Student: How does a small helical binder hold on to a site where charged side chains sit beside nonpolar loop residues and exposed backbone? The target is 16S rRNA aminocarboxypropyltransferase, and the binder is an 85-residue minibinder.

Target sequence: MELHVRYEGDDDPEKCTARKLARFDLAALHRTGRETPAGVVLNPHAERALSPADDTDMLVALDCSWETAGRAMFEIDGEHRALPFLVAANPVNYGQPFQLNTVEAFAGALAILGRWERAEELLSKFTWGHTFLELNEEPLRRYADCEDSSEVVAVQQAYLDAGED

Starting binder: SLEKYKRIYKEMKYMTLKEMYEELKKLIEEVGEGDEELKKELMDNLKLISDMVNNSDDPDDKEDARNNYMMLYIRAMRKYKEKNQ

Predicted starting complex, target first:
Amino acid sequence: MELHVRYEGDDDPEKCTARKLARFDLAALHRTGRETPAGVVLNPHAERALSPADDTDMLVALDCSWETAGRAMFEIDGEHRALPFLVAANPVNYGQPFQLNTVEAFAGALAILGRWERAEELLSKFTWGHTFLELNEEPLRRYADCEDSSEVVAVQQAYLDAGED
Amino acid sequence: SLEKYKRIYKEMKYMTLKEMYEELKKLIEEVGEGDEELKKELMDNLKLISDMVNNSDDPDDKEDARNNYMMLYIRAMRKYKEKNQ
């Protein structure tokens, strides 16, 4: 599985996990959408949830502003997918739904696609990384057992309802 | 004021980890004034970052902590802006 990141600006601390992955040769960074390979694109604006039906050898993460992520639909070819409900383990957004950083987004996607050991490898570069799979073990295993996006959406509803309580 | 905190943020890349922690604590205490739940949440996040770096001599962990402190500062400034609008 090839991992690619569309990123903006070199000084942004939000990009620290993407840069660390690239330093370890675990992901490739791209400054423009046109240079970013076509594959499955993890995009919070996408209408379709990522599911095991997404057969790919290439994942693309968007490590850019909300405004730039909106433009990604026009700049980056491929199948755009939103991650289902997952909880952040990074210390900045610990416990917050959907507030995943780049390595967490990749780890969640890899786990849903059946690549659990690869998710562990990425997360091992961060002291807090193992906690991501621990917090999300149940939903990730259920999402990975789904056949398609519709089933993933149905499964996530249990966690959205519980959060409201 | 928000302008003061924006200025401090621009200077954070030149601060020590200890200085970043102290500036974050000041902002969190102001943002959390009258909202003990928010204050506890942000202080817990600050403690998580601090514990990770204090338990490690690894330069990568120190760099991660710097970036996490800067990101938490951005989050706290957003909460400040929301409270004062």
């Amino acid at each position: 599985m090839e991992l690619h990141v569309r990123y903006e600006g070199d000084d942004d601390p939000e990009k620290c996990t993407a840069r660390k992955l690239a330093r370890f040769d675990l992901a490739a960074l791209h400054r423009t959408g046109r240079e970013t390979p076509a594959g499955v694109v993890l995009n919070p604006h996408a209408e379709r949830a990522l599911s095991p039906a997404d057969d790919t050898d290439m994942l693309v993460a968007l490590d850019c502003s909300w405004e730039t992520a909106g433009r990604a639909m026009f700049e980056i070819d491929g199948e755009h997918r939103a991650l289902p409900f997952l909880v952040a383990a990074n210390p900045v957004n610990y416990g917050q739904p959907f507030q995943l950083n780049t390595v967490e987004a990749f780890a969640g996607a890899l786990a849903i696609l059946g690549r659990w050991e690869r998710a562990e490898e990425l997360l091992s570069k961060f002291t807090w990384g193992h906690t991501f799979l621990e917090l999300n073990e149940e939903p990730l295993r259920r999402y990975a057992d789904c056949e398609d996006s519709s089933e993933v959406v149905a499964v996530q509803q249990a966690y959205l309802d519980a959060g409201e309580d | 004021s928000l302008e003061k905190y924006k200025r401090i943020y621009k200077e954070m890349k030149y601060m020590t980890l200890k200085e970043m922690y102290e500036e974050l604590k000041k902002l969190i205490e102001e943002v959390g004034e009258g909202d003990e739940e928010l204050k506890k949440e942000l202080m817990d996040n600050l403690k998580l970052i601090s514990d990770m770096v204090n338990n490690s001599d690894d330069p990568d962990d120190k760099e991660d902590a710097r970036n996490n402190y800067m990101m938490l500062y951005i989050r706290a400034m957003r909460k400040y802006k929301e409270k004062n609008q």

Tutor: It has to cover nonpolar surface while giving partners to the polar groups it takes away from water. At the start, binder helices 3 and 4 face the target's loop residues P13, E14, P91, V92 and Y94, along with its helical residues K20, R23 and W128. Every structure and outcome we discuss is computed, not measured.

Student: Binder E11, in helix 1, has no steady contact with the target. What does E11N do?

Tutor: The calculation is indifferent, so the start remains the running best. N11 also finds no partner, which probably explains why losing the charge matters so little.

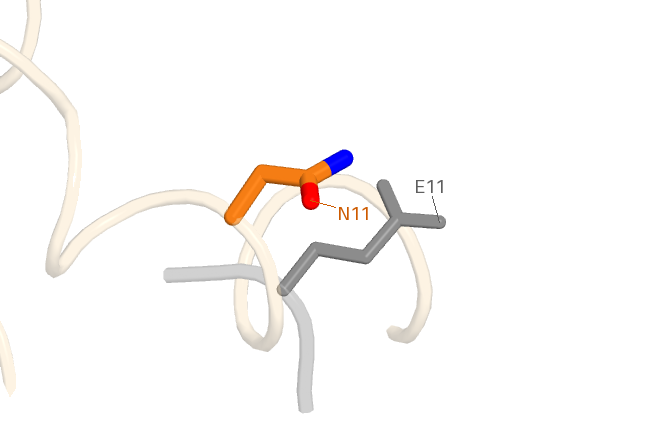
The binder change E11N, with the old side chain gray and the new one orange; target residues are blue in close-ups, but none is near enough to appear here. Here and below, any dashes link polar atoms that lie close in one sampled model; the description keeps to bonds found in a majority of the models.

Student: Binder N67, in helix 4, rests against the target's P13 and C16. What about N67F?

Tutor: It is computed to be strongly unfavorable, and N67 stays. The mutant cannot be placed reliably on the target, so there are no new contacts to read. A phenyl ring may be too large for the space that asparagine occupies.

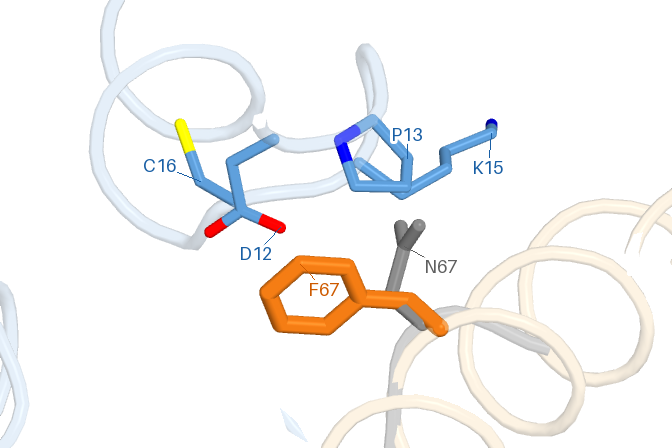
The binder change N67F, with target D12, P13, K15 and C16.

Student: Binder E41, in helix 3, hydrogen-bonds to target Q96, while binder D61, in helix 4, only grazes target T127. How does E41T/D61S fare?

Tutor: The pair is expected to hurt and is dropped. Its binding arrangement is uncertain. Threonine may be too short to reach target Q96, but both changes remove a negative charge, and neither can be blamed alone.

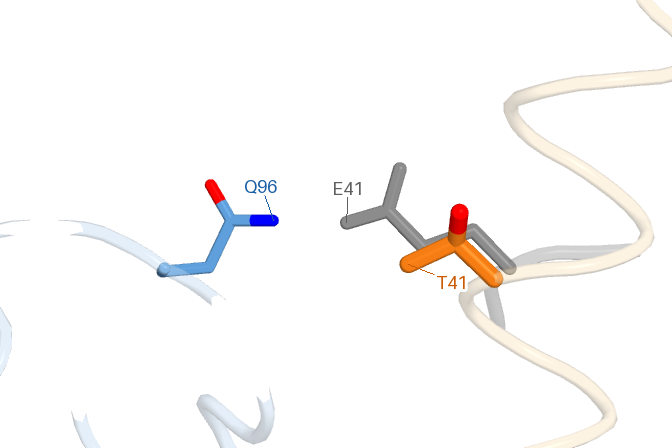
The binder change E41T, with target Q96.

Student: In helix 1, binder K13 just brushes target D11. Does K13R matter?

Tutor: Predicted binding is about the same, so K13 is retained. The arginine does hydrogen-bond to the backbone of target D11. At the edge of an interface, such a bond may be worth little more than the bond to water it replaces.

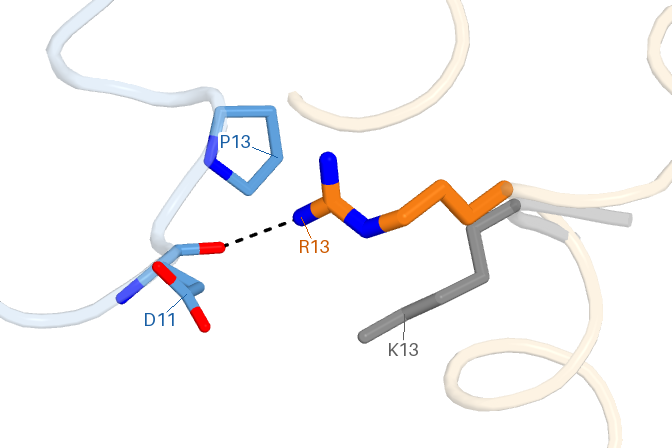
The binder change K13R, with target D11 and P13.

Student: What about K62L/D64E in helix 4? Binder K62 has no regular partner on the target, and binder D64 forms a salt bridge with target K20.

Tutor: The modelled interaction gets weaker, and the mutant is set aside. L62 stays out of contact. E64 keeps the bridge, touches target F126 and hydrogen-bonds to target W128. However, binder I49 and M52 lose target P91, and binder D60 no longer lies against target K20. The longer acid may push its neighbours out of position, although K62L could contribute.

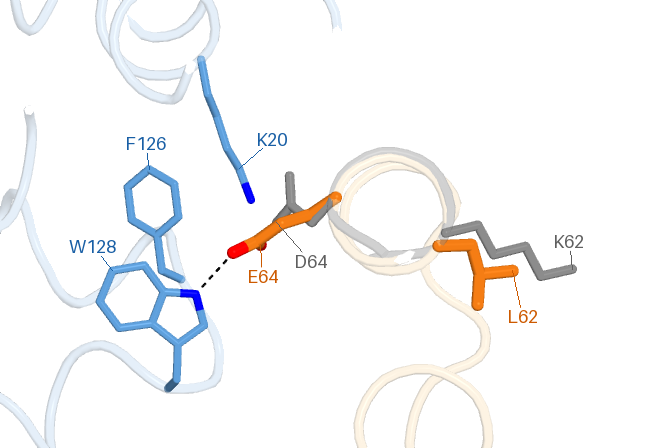
The binder changes K62L/D64E, with target K20, F126 and W128.

Student: Binder N45, in helix 3, hydrogen-bonds to the backbone of target V92. What happens with N45H?

Tutor: It is heavily disfavored by the calculation, so N45 remains. No dependable complex emerges. A backbone partner has little freedom to adjust, and the bulkier histidine ring probably cannot reproduce the geometry of the small amide.

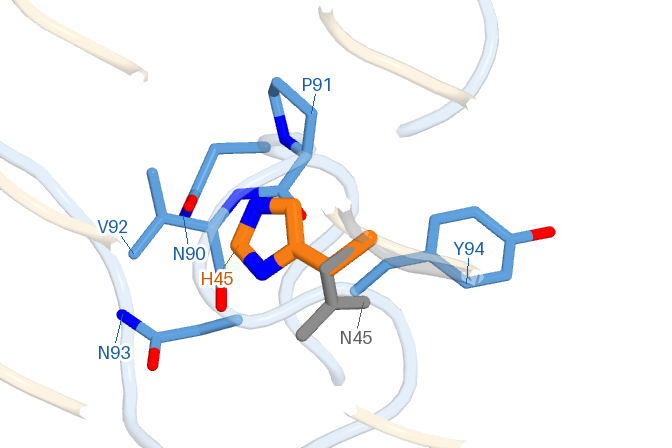
The binder change N45H, laid onto the earlier design's pose, with target N90, P91, V92, N93 and Y94.

Student: In helix 4, binder M70 touches target P13, and binder M71 touches target P13, E14 and V92. How about M70F/M71I?

Tutor: That is computed to be unfavorable and is not kept. Both new residues retain the old partners. Elsewhere, binder N45 settles against target V92 and binder D61 bonds to target T127, while binder E41 loses target Q96 and binder N67 loses target P13. Stiffer side chains may shift how the binder sits, but these contacts give no clear cause.

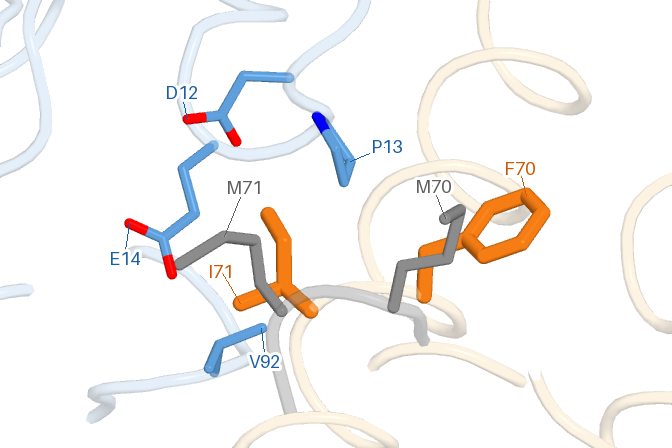
The binder changes M70F/M71I, with target D12, P13, E14 and V92.

Student: Binder D60, also in helix 4, lies against target K20 and forms a salt bridge with target R23. What if it changes along with M71, in D60H/M71L?

Tutor: This is expected to hurt, leaving the start as the running best. The prediction settles on no trustworthy placement. Losing the acid opposite target R23 is a plausible cost, though the effect of leucine cannot be separated from it.

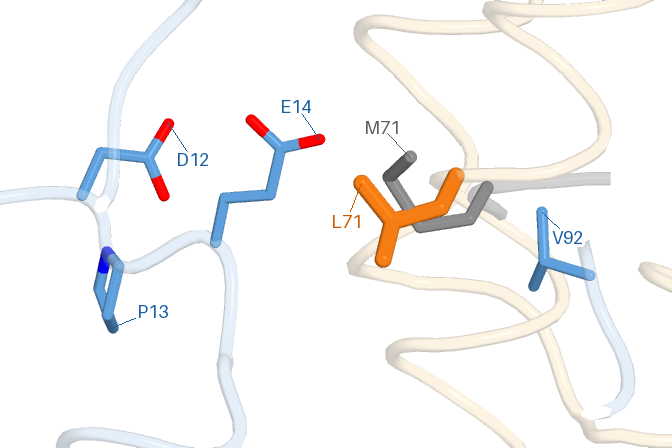
The binder change M71L, with target D12, P13, E14 and V92.

Student: And M71A alone, shortening the side chain that meets target P13, E14 and V92?

Tutor: It is favored by the calculation and becomes the running best. Alanine still touches those residues, and binder I74 now reaches target P13. Removing methionine's bulk may let helix 4 sit more comfortably against the target's loops.

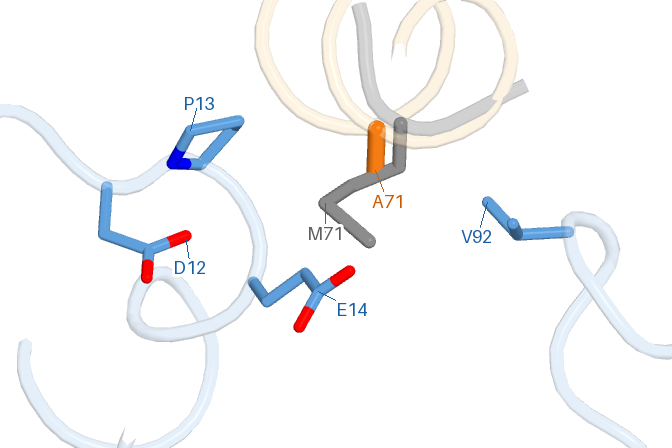
The binder change M71A, with target D12, P13, E14 and V92.

Student: From there, D64V/A71F replaces that alanine and the binder acid paired with target K20. What is the result?

Tutor: The modelled interaction gets much weaker, and both changes are discarded. The mutant has no well-defined position on the target. Valine cannot make the salt bridge, and phenylalanine may crowd the target's loops; either or both could be responsible.

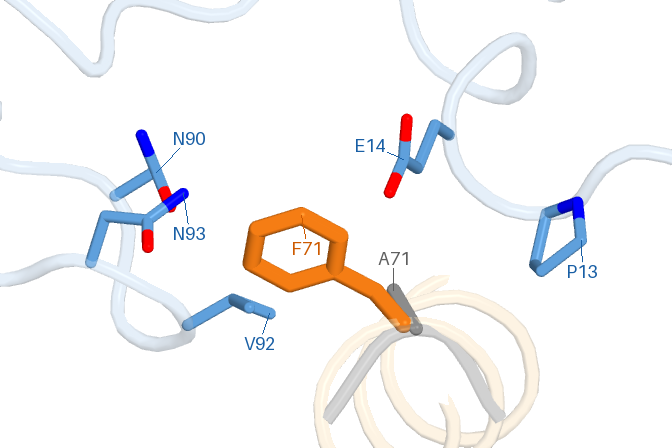
The binder change A71F, laid onto the earlier design's pose, with target P13, E14, N90, V92 and N93.

Student: In helix 4, binder A71 meets target P13, E14 and V92, and binder I74 meets target P13. What does A71Q/I74K do?

Tutor: It is computed to be favorable, and both changes enter the running best. Q71 keeps alanine's contacts and adds a hydrogen bond to the backbone of target P13. K74 forms a salt bridge with target E14, while binder I49 loses target P91. The polar pairings probably suit this loop, although the credit cannot be divided. Evidently, binder position 71 need not be tiny.

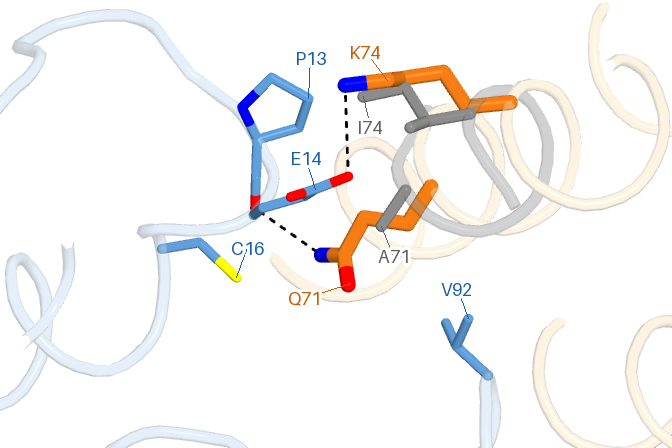
The binder changes A71Q/I74K, with target P13, E14, C16 and V92.

Student: Binder D44, in helix 3, makes no lasting target contact, and binder R75, in helix 4, hydrogen-bonds to the backbone of target V92. How does D44F/R75K compare?

Tutor: The modelled interaction gets stronger, so this pair is carried forward. F44 lies against target Y94, and K75 preserves the backbone bond. The added contact between aromatic rings is an appealing explanation, but no mutant tests D44F alone.

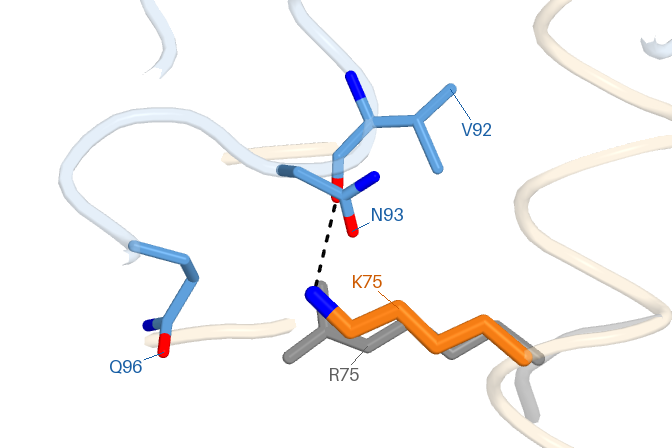
The binder change R75K, with target V92, N93 and Q96.

Student: What about D64W/L72W in helix 4? Binder D64 rests on target K20 and pairs with its charge, while binder L72 skims target V92.

Tutor: It is expected to hurt a great deal, and the running best stands. No reliable binding mode is found. The acid is gone, and the large indole rings may also be hard to accommodate.

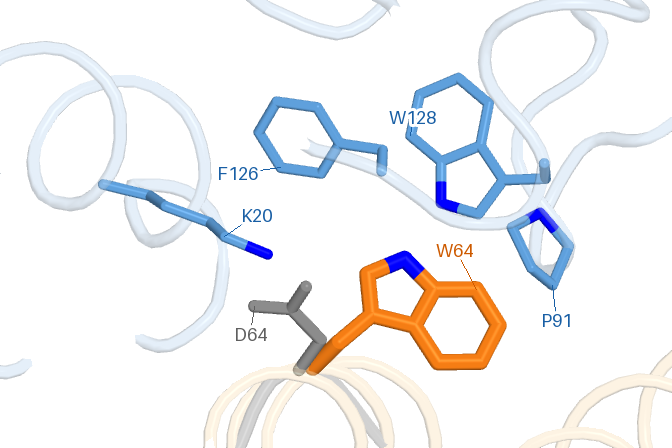
The binder change D64W, laid onto the earlier design's pose, with target K20, P91, F126 and W128.

Student: Binder Q71 bonds to the backbone of target P13, and binder K74 pairs with target E14. What happens with Q71Y/K74Y?

Tutor: The calculation disfavors it, so Q71 and K74 stay. Y71 still touches target P13, E14 and V92 and hydrogen-bonds to target E14 and N93, while Y74 meets target W66. Other contacts appear too, including binder I49 and M52 with target P91, though binder N67 loses target P13. These gains perhaps fail to repay the lost backbone bond and salt bridge.

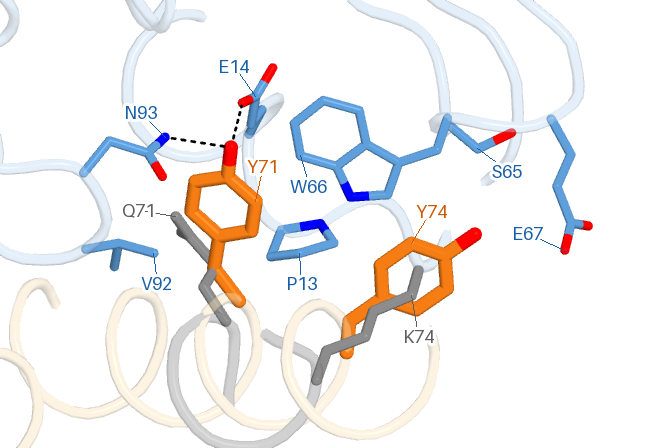
The binder changes Q71Y/K74Y, with target P13, E14, W66, V92 and N93.

Student: Binder Y9, in helix 1, hardly reaches target P13, and binder M52, in helix 3, sits against target W128. What does Y9V/M52H give?

Tutor: It is computed to be roughly neutral and is not adopted. V9 is out of contact, while H52 touches target T127 and W128 and hydrogen-bonds to the threonine. Binder I49 regains target P91, but the bridge from binder K74 to target E14 disappears. The gains and losses may cancel.

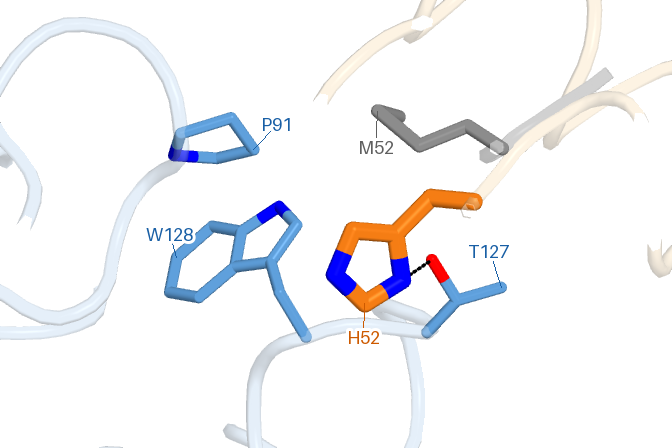
The binder change M52H, with target P91, T127 and W128.

Student: Binder L2, in helix 1, has no steady target partner, and binder N68, in helix 4, touches target V92. How about L2M/N68F?

Tutor: The modelled interaction is essentially unchanged, and the running best stays as it is. M2 remains out of contact, while F68 spreads across target N90, P91, V92 and W128. There seems to be room for a ring here, but the contacts do not explain why it brings no predicted benefit.

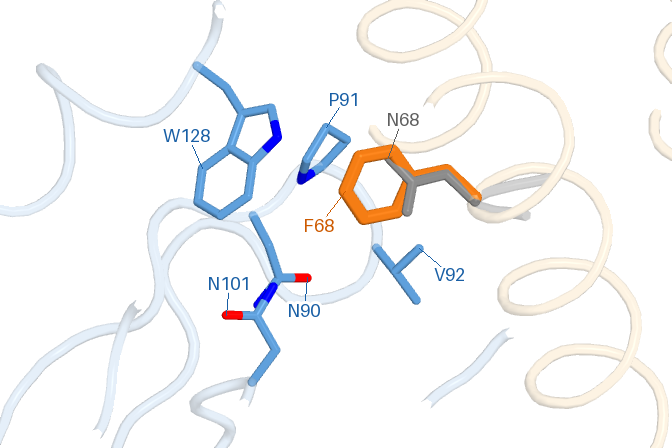
The binder change N68F, with target N90, P91, V92, N101 and W128.

Student: Binder E41 now only brushes target Q96, and binder D64 still pairs with target K20. What does E41I/D64K do?

Tutor: It is strongly disfavored by the calculation, and neither change is kept. The binder's placement becomes uncertain. Lysine at 64 would face the positive charge of target K20, so repulsion is a likely cause, though E41I may share the blame.

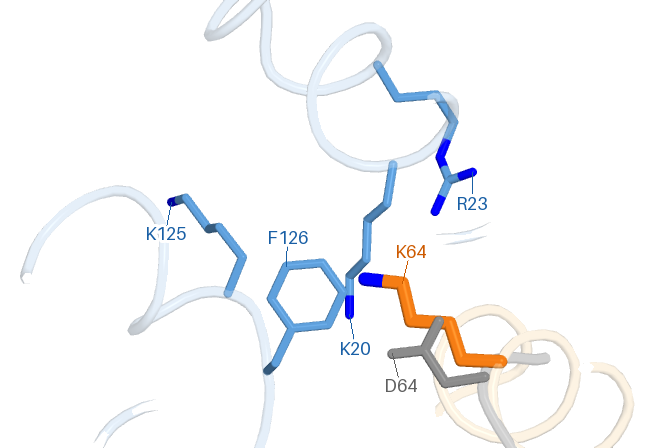
The binder change D64K, laid onto the earlier design's pose, with target K20, R23, K125 and F126.

Student: Which design comes out best overall?

Tutor: The one carrying D44F/M71Q/I74K/R75K relative to the start. Its predicted binding is far better than the starting binder's, and its interface is modelled with confidence.

Final binder: SLEKYKRIYKEMKYMTLKEMYEELKKLIEEVGEGDEELKKELMFNLKLISDMVNNSDDPDDKEDARNNYMQLYKKAMRKYKEKNQ

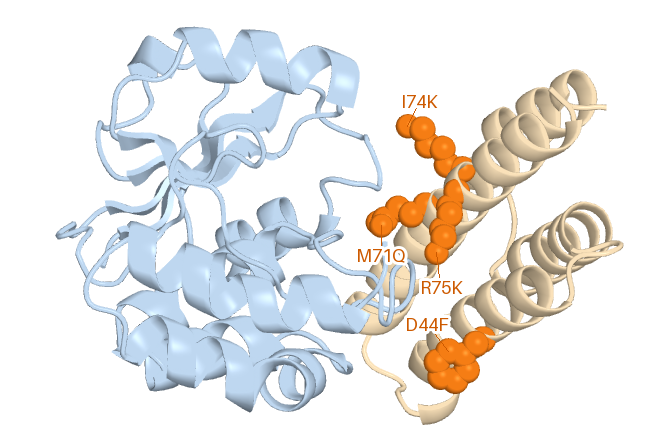
The whole final complex, with the target pale blue, the binder pale orange and the side chains that differ from the start as orange spheres.

Student: So what does this target want from a binder?

Tutor: The predictions favor matched charges along binder helix 4: D60 opposite target R23, D64 opposite target K20, and K74 opposite target E14. Every mutant replacing D64 is disfavored, even with glutamate, although each also carries another change.

They also favor hydrogen bonds to the target's loop backbone. In the final model, binder N45 bonds to target P91, having started on target V92, while binder Q71 bonds to target P13 and binder K75 to target V92. Nonpolar side chains surround these bonds, with binder F44 and L48 on target Y94, binder M52 on target W128, and binder M70 on target P13.

The clearest things to avoid are histidine at binder position 45 and phenylalanine at 67, where the compact asparagines fare far better. At binder position 71, the favored designs carry alanine or glutamine, while isoleucine, leucine and aromatic rings appear only in disfavored pairs. The changes tried in helix 1 make little predicted difference, and extra contacts alone are no sign of improvement, especially when they cost an existing salt bridge or backbone bond.